# Fitting a nanobody to a TIGR03792 family protein

The surface this nanobody covers combines helices, strands and a connecting loop, with aromatic and other hydrophobic side chains lying among acidic ones. It belongs to a TIGR03792 family protein from Cyanobacteriota.

Target sequence: MVIEWLTFEMAPEHRERFIQADTEIWTAALSQYSGFVSKEIWIDPARENQVTAVIRWSTREAWKSIPGDALEPVAQRFNQALEFDYEMVESREFQVRRFPTTT

Starting nanobody: QWQLVESGGGLVQAGGSLRLSCTASGFTFSNYNMGWYRQTAGNEREWVAWIWSYGSTRYADSVKGRFTISRDNAKNTVYLQMNSLKPEDTAVYYCAAGEGWYPGLATADYWGQGTPVTVSS

Predicted starting complex, target first:
């Protein structure tokens, strides 16, 4: 299992609109692929201008094999839907070494 | 191997115009998103404008309506037309290239050396 970790910055008043557009456009599109496991949106309470997206992929191959030309229209729709500045400030990849215990 | 070279910077009076160019080599230019960033002394680089490989553009609020980003894939070149320049536009301007779906410093794989722009009052 691989984690895609993306952190974005924007004016605090735009944060909820960013999360809504991300859910409606990116998450909706990515959830159609068999390699997509889950996506969470994290908020750092000390950083009102940040949103972190955490995407779980079954394998790196399943994630990286998604054609760029399939994702380009999704990216275009997302970026056109947002009428405010935002920026990706961090992009990280993690390999899950140890899975959480079922409660 | 790869290279980004900015040109067109200089000294200009407030209200004037400049056109920056950035020429790329060593990678498939048409597959890359291109952007302009600027930096004043003692500050972090700030995003100015971004143009995706598919032609869509985005601008920082501070430059909207005054600056225009464009690209010429046949010349491997991205441009920044800067109109109605203000003293606060004084900075070193950097060209950047990156893959991915989002604007920002974290998406930029390649950076130029920078071209200084000074706007006098």

All structures and binding effects here are computed, and only experiments could confirm them. Each step is compared with the working design, the best so far, which changes only when a substitution is kept. Numbering runs sequentially along each chain, not by an antibody scheme. Substitutions are always in the binder, whose binding loops are called CDRs.

## Step 1: Y54L

Problem: Binder Tyr54, in CDR2, rests against Glu72 and Gln76 on a target helix. What does Y54L do?

Solution: Computed binding goes up sharply, and Y54L is kept. Leucine contacts target Asp69 and Glu72, while binder residues 54 to 56 gain hydrogen bonds to that glutamate. The smaller side chain probably lets the loop settle against the helix.

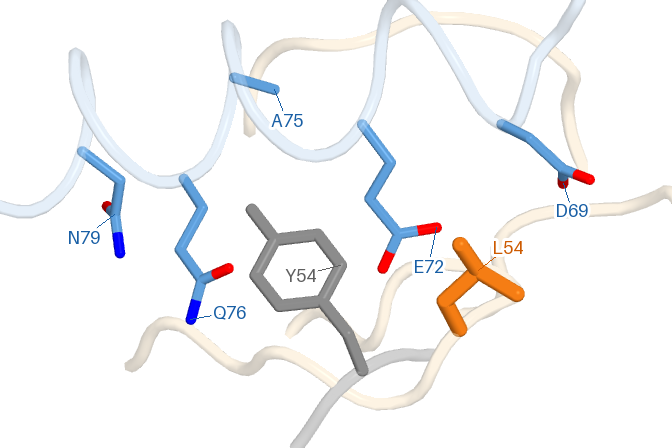
Y54L near target Asp69, Glu72 and Gln76, with the old side chain gray, the new one orange and target residues blue. These views use one predicted model apiece and draw its polar contacts as dashes; a bond that most other predictions lack is treated as absent in the text.

## Step 2: Y59F

Problem: In CDR2, Tyr59 only grazes target Asp85. Does removing its hydroxyl with Y59F matter?

Solution: Computed binding holds about level, so tyrosine stays. Phenylalanine is equally peripheral, suggesting that the hydroxyl contributes little.

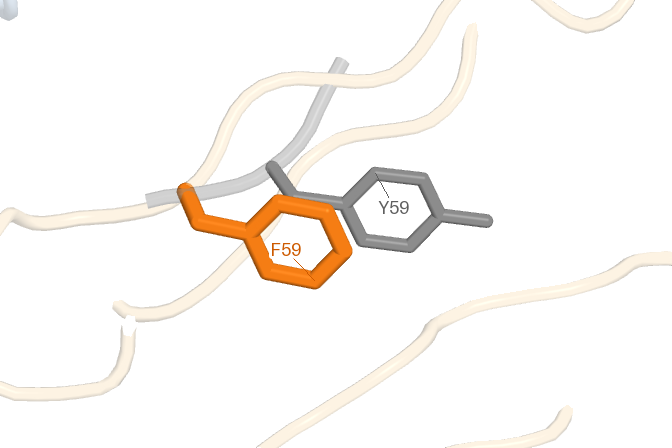
Y59F, with no target residue close enough to draw.

## Step 3: W52N and P103M

Problem: CDR2's Trp52 lies against target Glu72 and Ala75. CDR3's Pro103 contacts target Tyr86 and pairs backbones with Met88. How do W52N and P103M fare?

Solution: Computed binding goes far down, and no reliable complex emerges. Either substitution could be responsible.

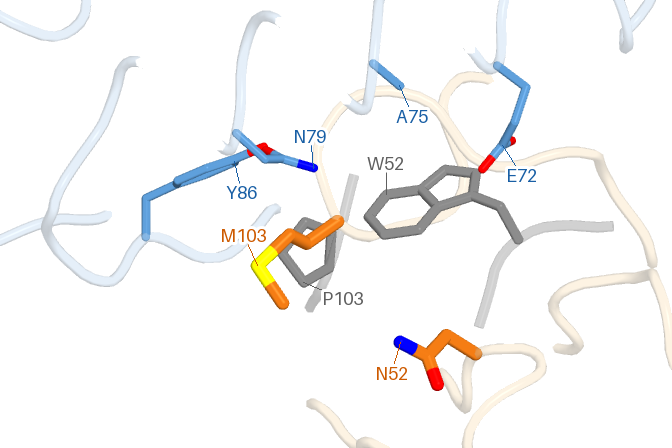
W52N and P103M with target Glu72, Ala75 and Tyr86.

## Step 4: W52N

Problem: What if W52N alone replaces the ring lying on target Glu72 and Ala75?

Solution: Again computed binding drops steeply, with no dependable placement. W52N is enough to do this, probably because small, polar asparagine cannot reproduce the ring's packing.

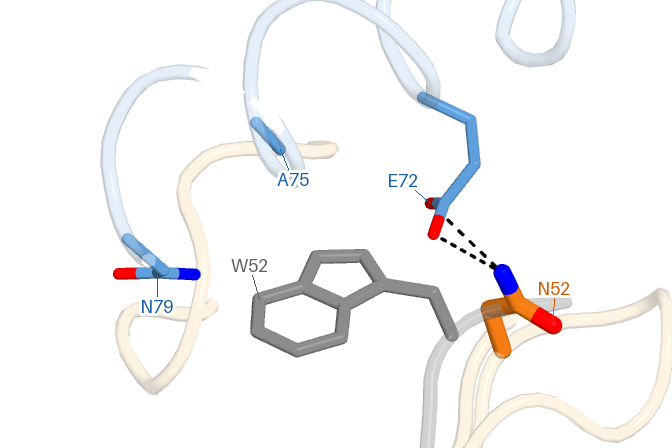
W52N beside target Glu72, Ala75 and Asn79.

## Step 5: L54Y and Y102D

Problem: Binder Leu54 contacts target Asp69 and Glu72. CDR3's Tyr102 occupies a target pocket formed by Leu6, Phe8, Trp26, Phe78, Tyr86 and Met88. What follows from L54Y with Y102D?

Solution: Computed binding falls heavily, leaving the pose uncertain. L54Y reverses the earlier gain, and aspartate would put a charge in a hydrophobic pocket, so both may contribute.

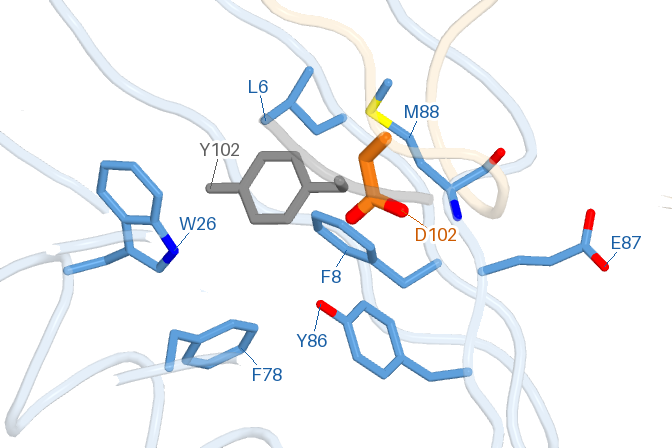
Y102D, overlaid on the earlier design's pose, among target Phe8, Trp26 and Phe78.

## Step 6: G104Y and L105R

Problem: In CDR3, Gly104 skims target Glu87 and Met88, and the backbone of Leu105 hydrogen-bonds to both. What do G104Y and L105R bring?

Solution: Computed binding goes a long way down, and the binder cannot be placed reliably. Added bulk may disturb pairing with the target strand, though the two effects cannot be separated.

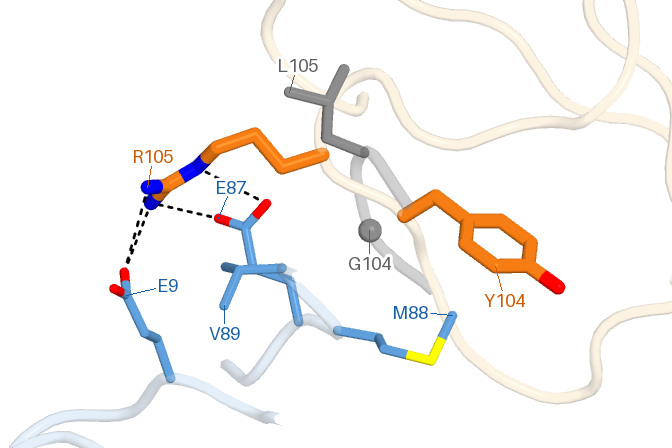
G104Y and L105R near target Glu87, Met88 and Val89.

## Step 7: Y102G

Problem: Binder Tyr102 reaches the target pocket around Trp26 and Phe78. What is the effect of Y102G?

Solution: A large fall in computed binding follows, without a trustworthy pose. Having no side chain, glycine presumably leaves the pocket empty.

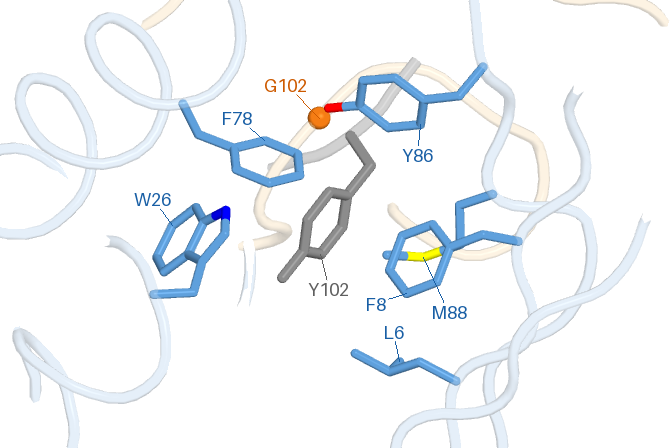
Y102G among target Leu6, Phe8, Trp26 and Phe78.

## Step 8: W52F

Problem: W52F gives binder Trp52, on target Glu72 and Ala75, a smaller aromatic side chain. Which way does binding move?

Solution: Computed binding goes down. Phenylalanine keeps both contacts, but binder Leu105 loses its hydrogen bonds to the target strand. A single ring seems to replace tryptophan only partly, though better than asparagine does.

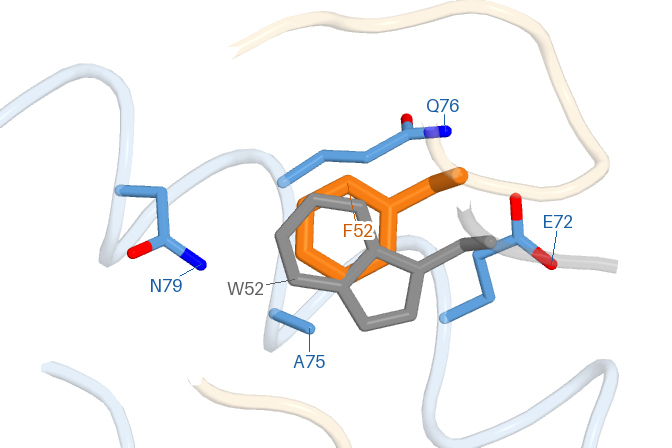
W52F beside target Glu72, Ala75 and Asn79.

## Step 9: W101I

Problem: CDR3's Trp101 spans target Trp26, Gly68, Leu71, Glu72 and Ala75. How does W101I compare?

Solution: It sends computed binding sharply down, and the complex is poorly defined. Isoleucine is hydrophobic too, but probably too small to cover this helical surface.

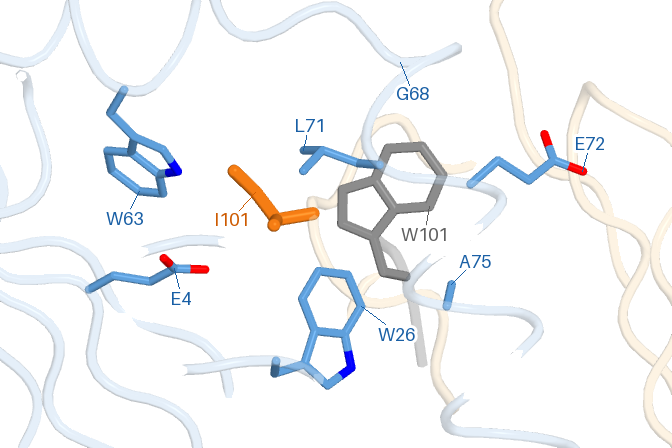
W101I, overlaid on the earlier design's pose, near target Trp26, Leu71 and Glu72.

## Step 10: S53R and T107A

Problem: CDR2's Ser53 hydrogen-bonds to target Glu72, while CDR3's Thr107 brushes target Met88. What happens with S53R and T107A?

Solution: Computed binding goes up, and both join the working design. Arginine forms salt bridges with target Asp69 and Glu72, while alanine stays marginal. Charge pairing is the likelier cause, although neither substitution is tested alone.

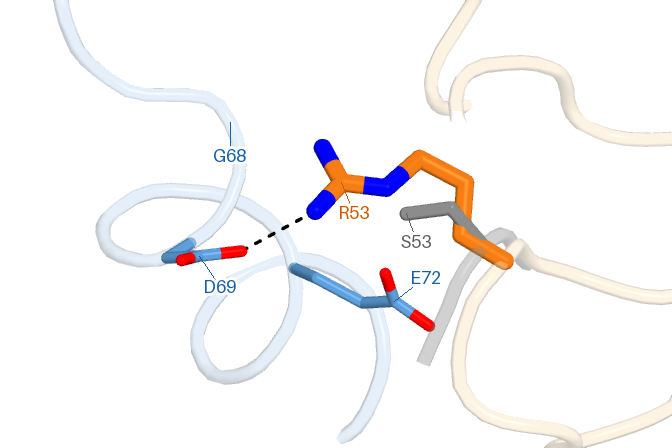
S53R with target Gly68, Asp69 and Glu72.

## Step 11: P103V

Problem: Binder Pro103 leans on target Tyr86 and shares a backbone hydrogen bond with Met88. What does P103V change?

Solution: Computed binding rises, so valine is carried forward. Both contacts persist, and the backbone of binder Trp101 gains a hydrogen bond to target Asn79. Removing proline's constraint may let CDR3 seat better.

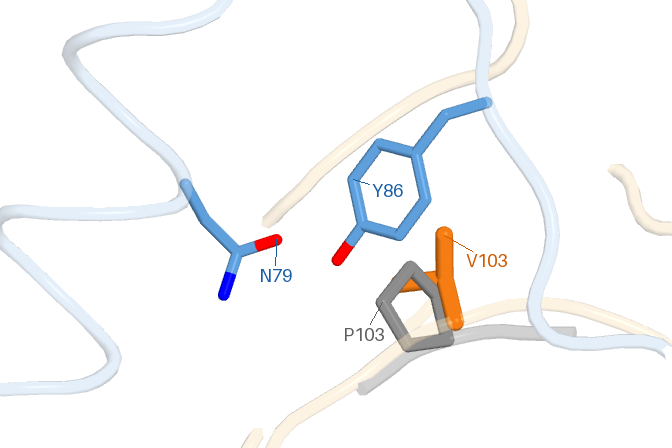
P103V beside target Asn79 and Tyr86.

## Step 12: W52N and W101M

Problem: Binder Trp52 now rests on target Asn79, and binder Trp101 covers the neighboring helical surface. Where do W52N and W101M lead?

Solution: Computed binding plunges, with no credible pose. Step 4 suggests W52N could suffice, so methionine's share is unknown.

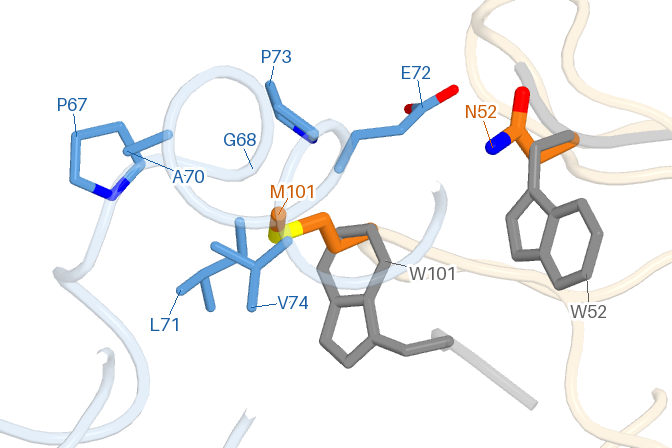
W52N and W101M, overlaid on the earlier design's pose, near target Gly68, Leu71 and Glu72.

## Step 13: R58I

Problem: CDR2's Arg58 hydrogen-bonds to the target backbone at Asn79, Leu82 and Phe84, and lies against Asn79 and Tyr86. What comes of R58I?

Solution: Down goes computed binding. Isoleucine touches only target Asn79, and its side chain cannot donate hydrogen bonds, which likely explains the loss.

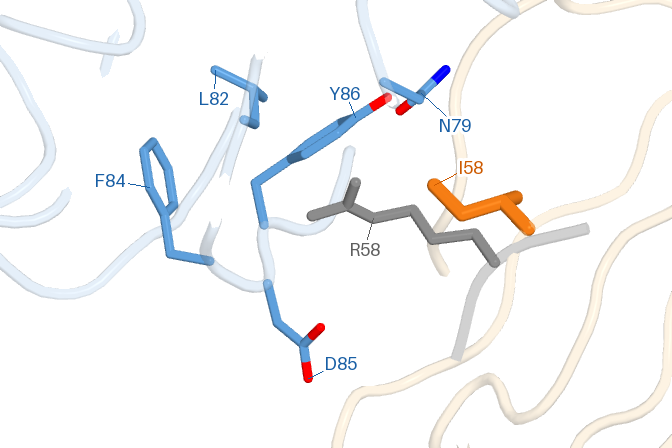
R58I with target Asn79, Leu82, Phe84 and Tyr86.

## Step 14: A106G

Problem: CDR3's Ala106 pairs backbones with target Met88 and nestles against Met88, Val89 and Glu90. Does A106G make a difference?

Solution: Computed binding declines. The backbone bond survives but the packing disappears, suggesting that the methyl group helps hold CDR3 on the strand.

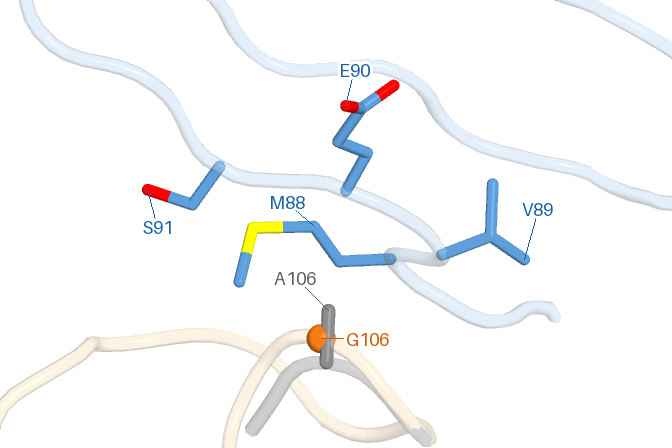
A106G along target Met88, Val89 and Glu90.

## Step 15: R58M

Problem: Binder Arg58 engages the target backbone at Asn79, Leu82 and Phe84. How does R58M, long but uncharged, perform?

Solution: Computed binding goes down. Methionine preserves packing against target Asn79 and Tyr86 but makes none of those hydrogen bonds. Together with R58I, this points to arginine's polar tip as the useful part.

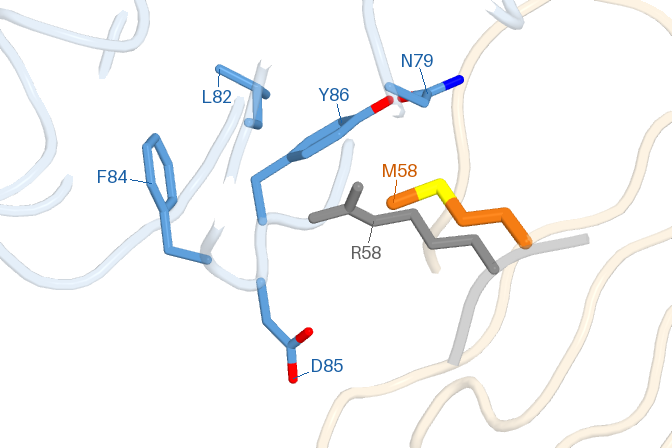
R58M with target Asn79, Leu82, Phe84 and Tyr86.

## Step 16: S56R and Y102F

Problem: CDR2's Ser56 touches target Gln76, and binder Tyr102 currently hydrogen-bonds to target Trp26 in the pocket. What results from S56R with Y102F?

Solution: The drop in computed binding is large. Both positions keep their packing, but the pocket hydrogen bond goes, as does one from binder Leu54 to target Glu72. The missing hydroxyl, a disturbed CDR2 or both could be responsible.

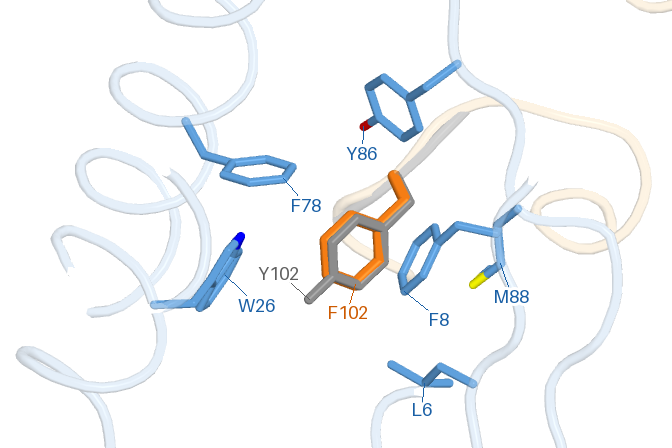
Y102F among target Phe8, Trp26 and Phe78.

## Step 17: G55R and G104S

Problem: CDR2's Gly55 has only slight contact with target Glu72, as does CDR3's Gly104 with target Glu87 and Met88. What do G55R and G104S do?

Solution: Computed binding goes steeply down. Arginine hardly engages, while serine hydrogen-bonds to the backbone of target Met88 and binder Ala106 loses its own bond there. Disrupted strand pairing is plausible, but neither substitution is isolated.

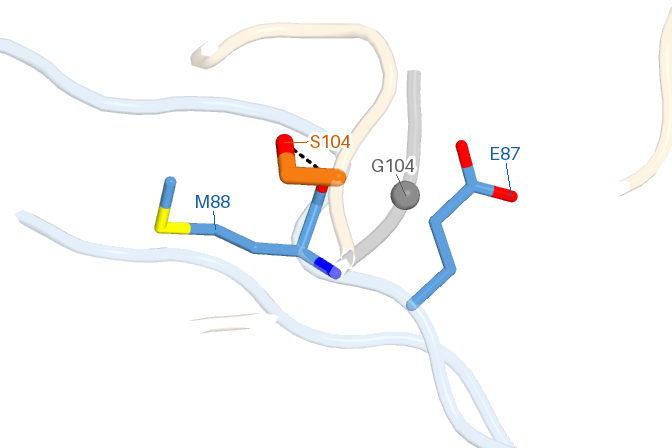
G104S beside target Glu87 and Met88.

## Step 18: Y102W

Problem: Binder Tyr102 sits in the pocket, bonded to target Trp26. How does the larger side chain of Y102W fare?

Solution: It lowers computed binding. Tryptophan reaches the same pocket residues without that hydrogen bond, so tyrosine's shape and hydroxyl appear to fit better.

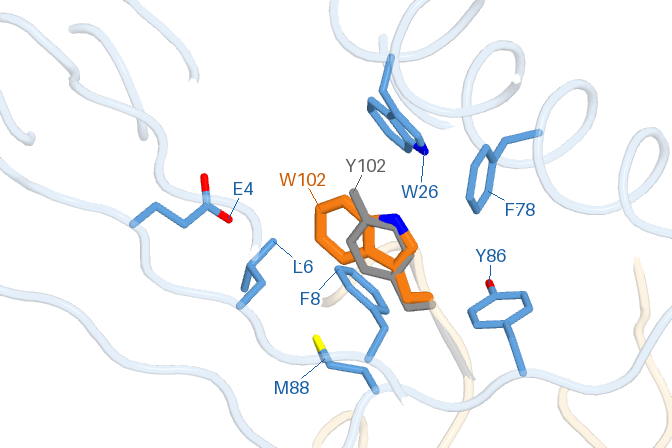
Y102W among target Leu6, Phe8, Trp26 and Phe78.

## Step 19: R58F and Y102L

Problem: Binder Arg58 bonds to the target loop, and binder Tyr102 occupies the pocket. What happens with R58F and Y102L?

Solution: Computed binding goes far down, and no arrangement is predicted with confidence. Earlier variants at both positions suggest that lost hydrogen bonds and poorer pocket filling could each contribute.

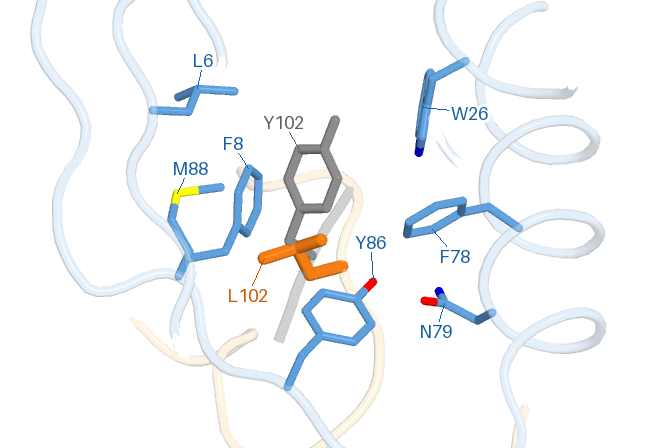
Y102L among target Phe8, Trp26, Phe78 and Tyr86.

## What this target wants

The best design overall carries S53R, Y54L, P103V and T107A. Its computed binding is far above that of the start, and its interface is confidently predicted.

Final nanobody: QWQLVESGGGLVQAGGSLRLSCTASGFTFSNYNMGWYRQTAGNEREWVAWIWRLGSTRYADSVKGRFTISRDNAKNTVYLQMNSLKPEDTAVYYCAAGEGWYVGLAAADYWGQGTPVTVSS

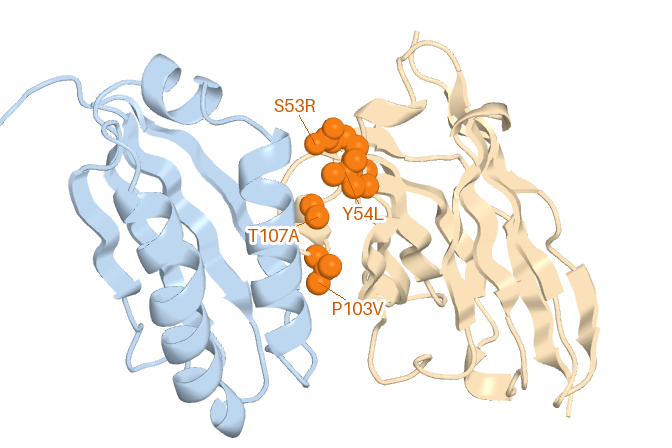
The final complex, with the target pale blue, the binder pale orange and side chains that differ from the start as orange spheres.

In CDR3, the predictions favor a broad tryptophan at 101 against the target's helices and a tyrosine at 102 in its hydrophobic pocket. Along the strand around target Met88, they favor backbone pairing, with valine at binder position 103 and alanine at 106. Glycine is the safer choice at 104, although its replacements appear only in double substitutions.

In CDR2, they favor tryptophan at 52, leucine over tyrosine at 54, and probably arginine at 53 to meet target Asp69 and Glu72. Position 58 does best with arginine, which can hydrogen-bond to the target's backbone. To preserve predicted binding, avoid shrinking either tryptophan, replacing the pocket tyrosine, trading binder Arg58 for a hydrophobic residue or crowding the strand pairing.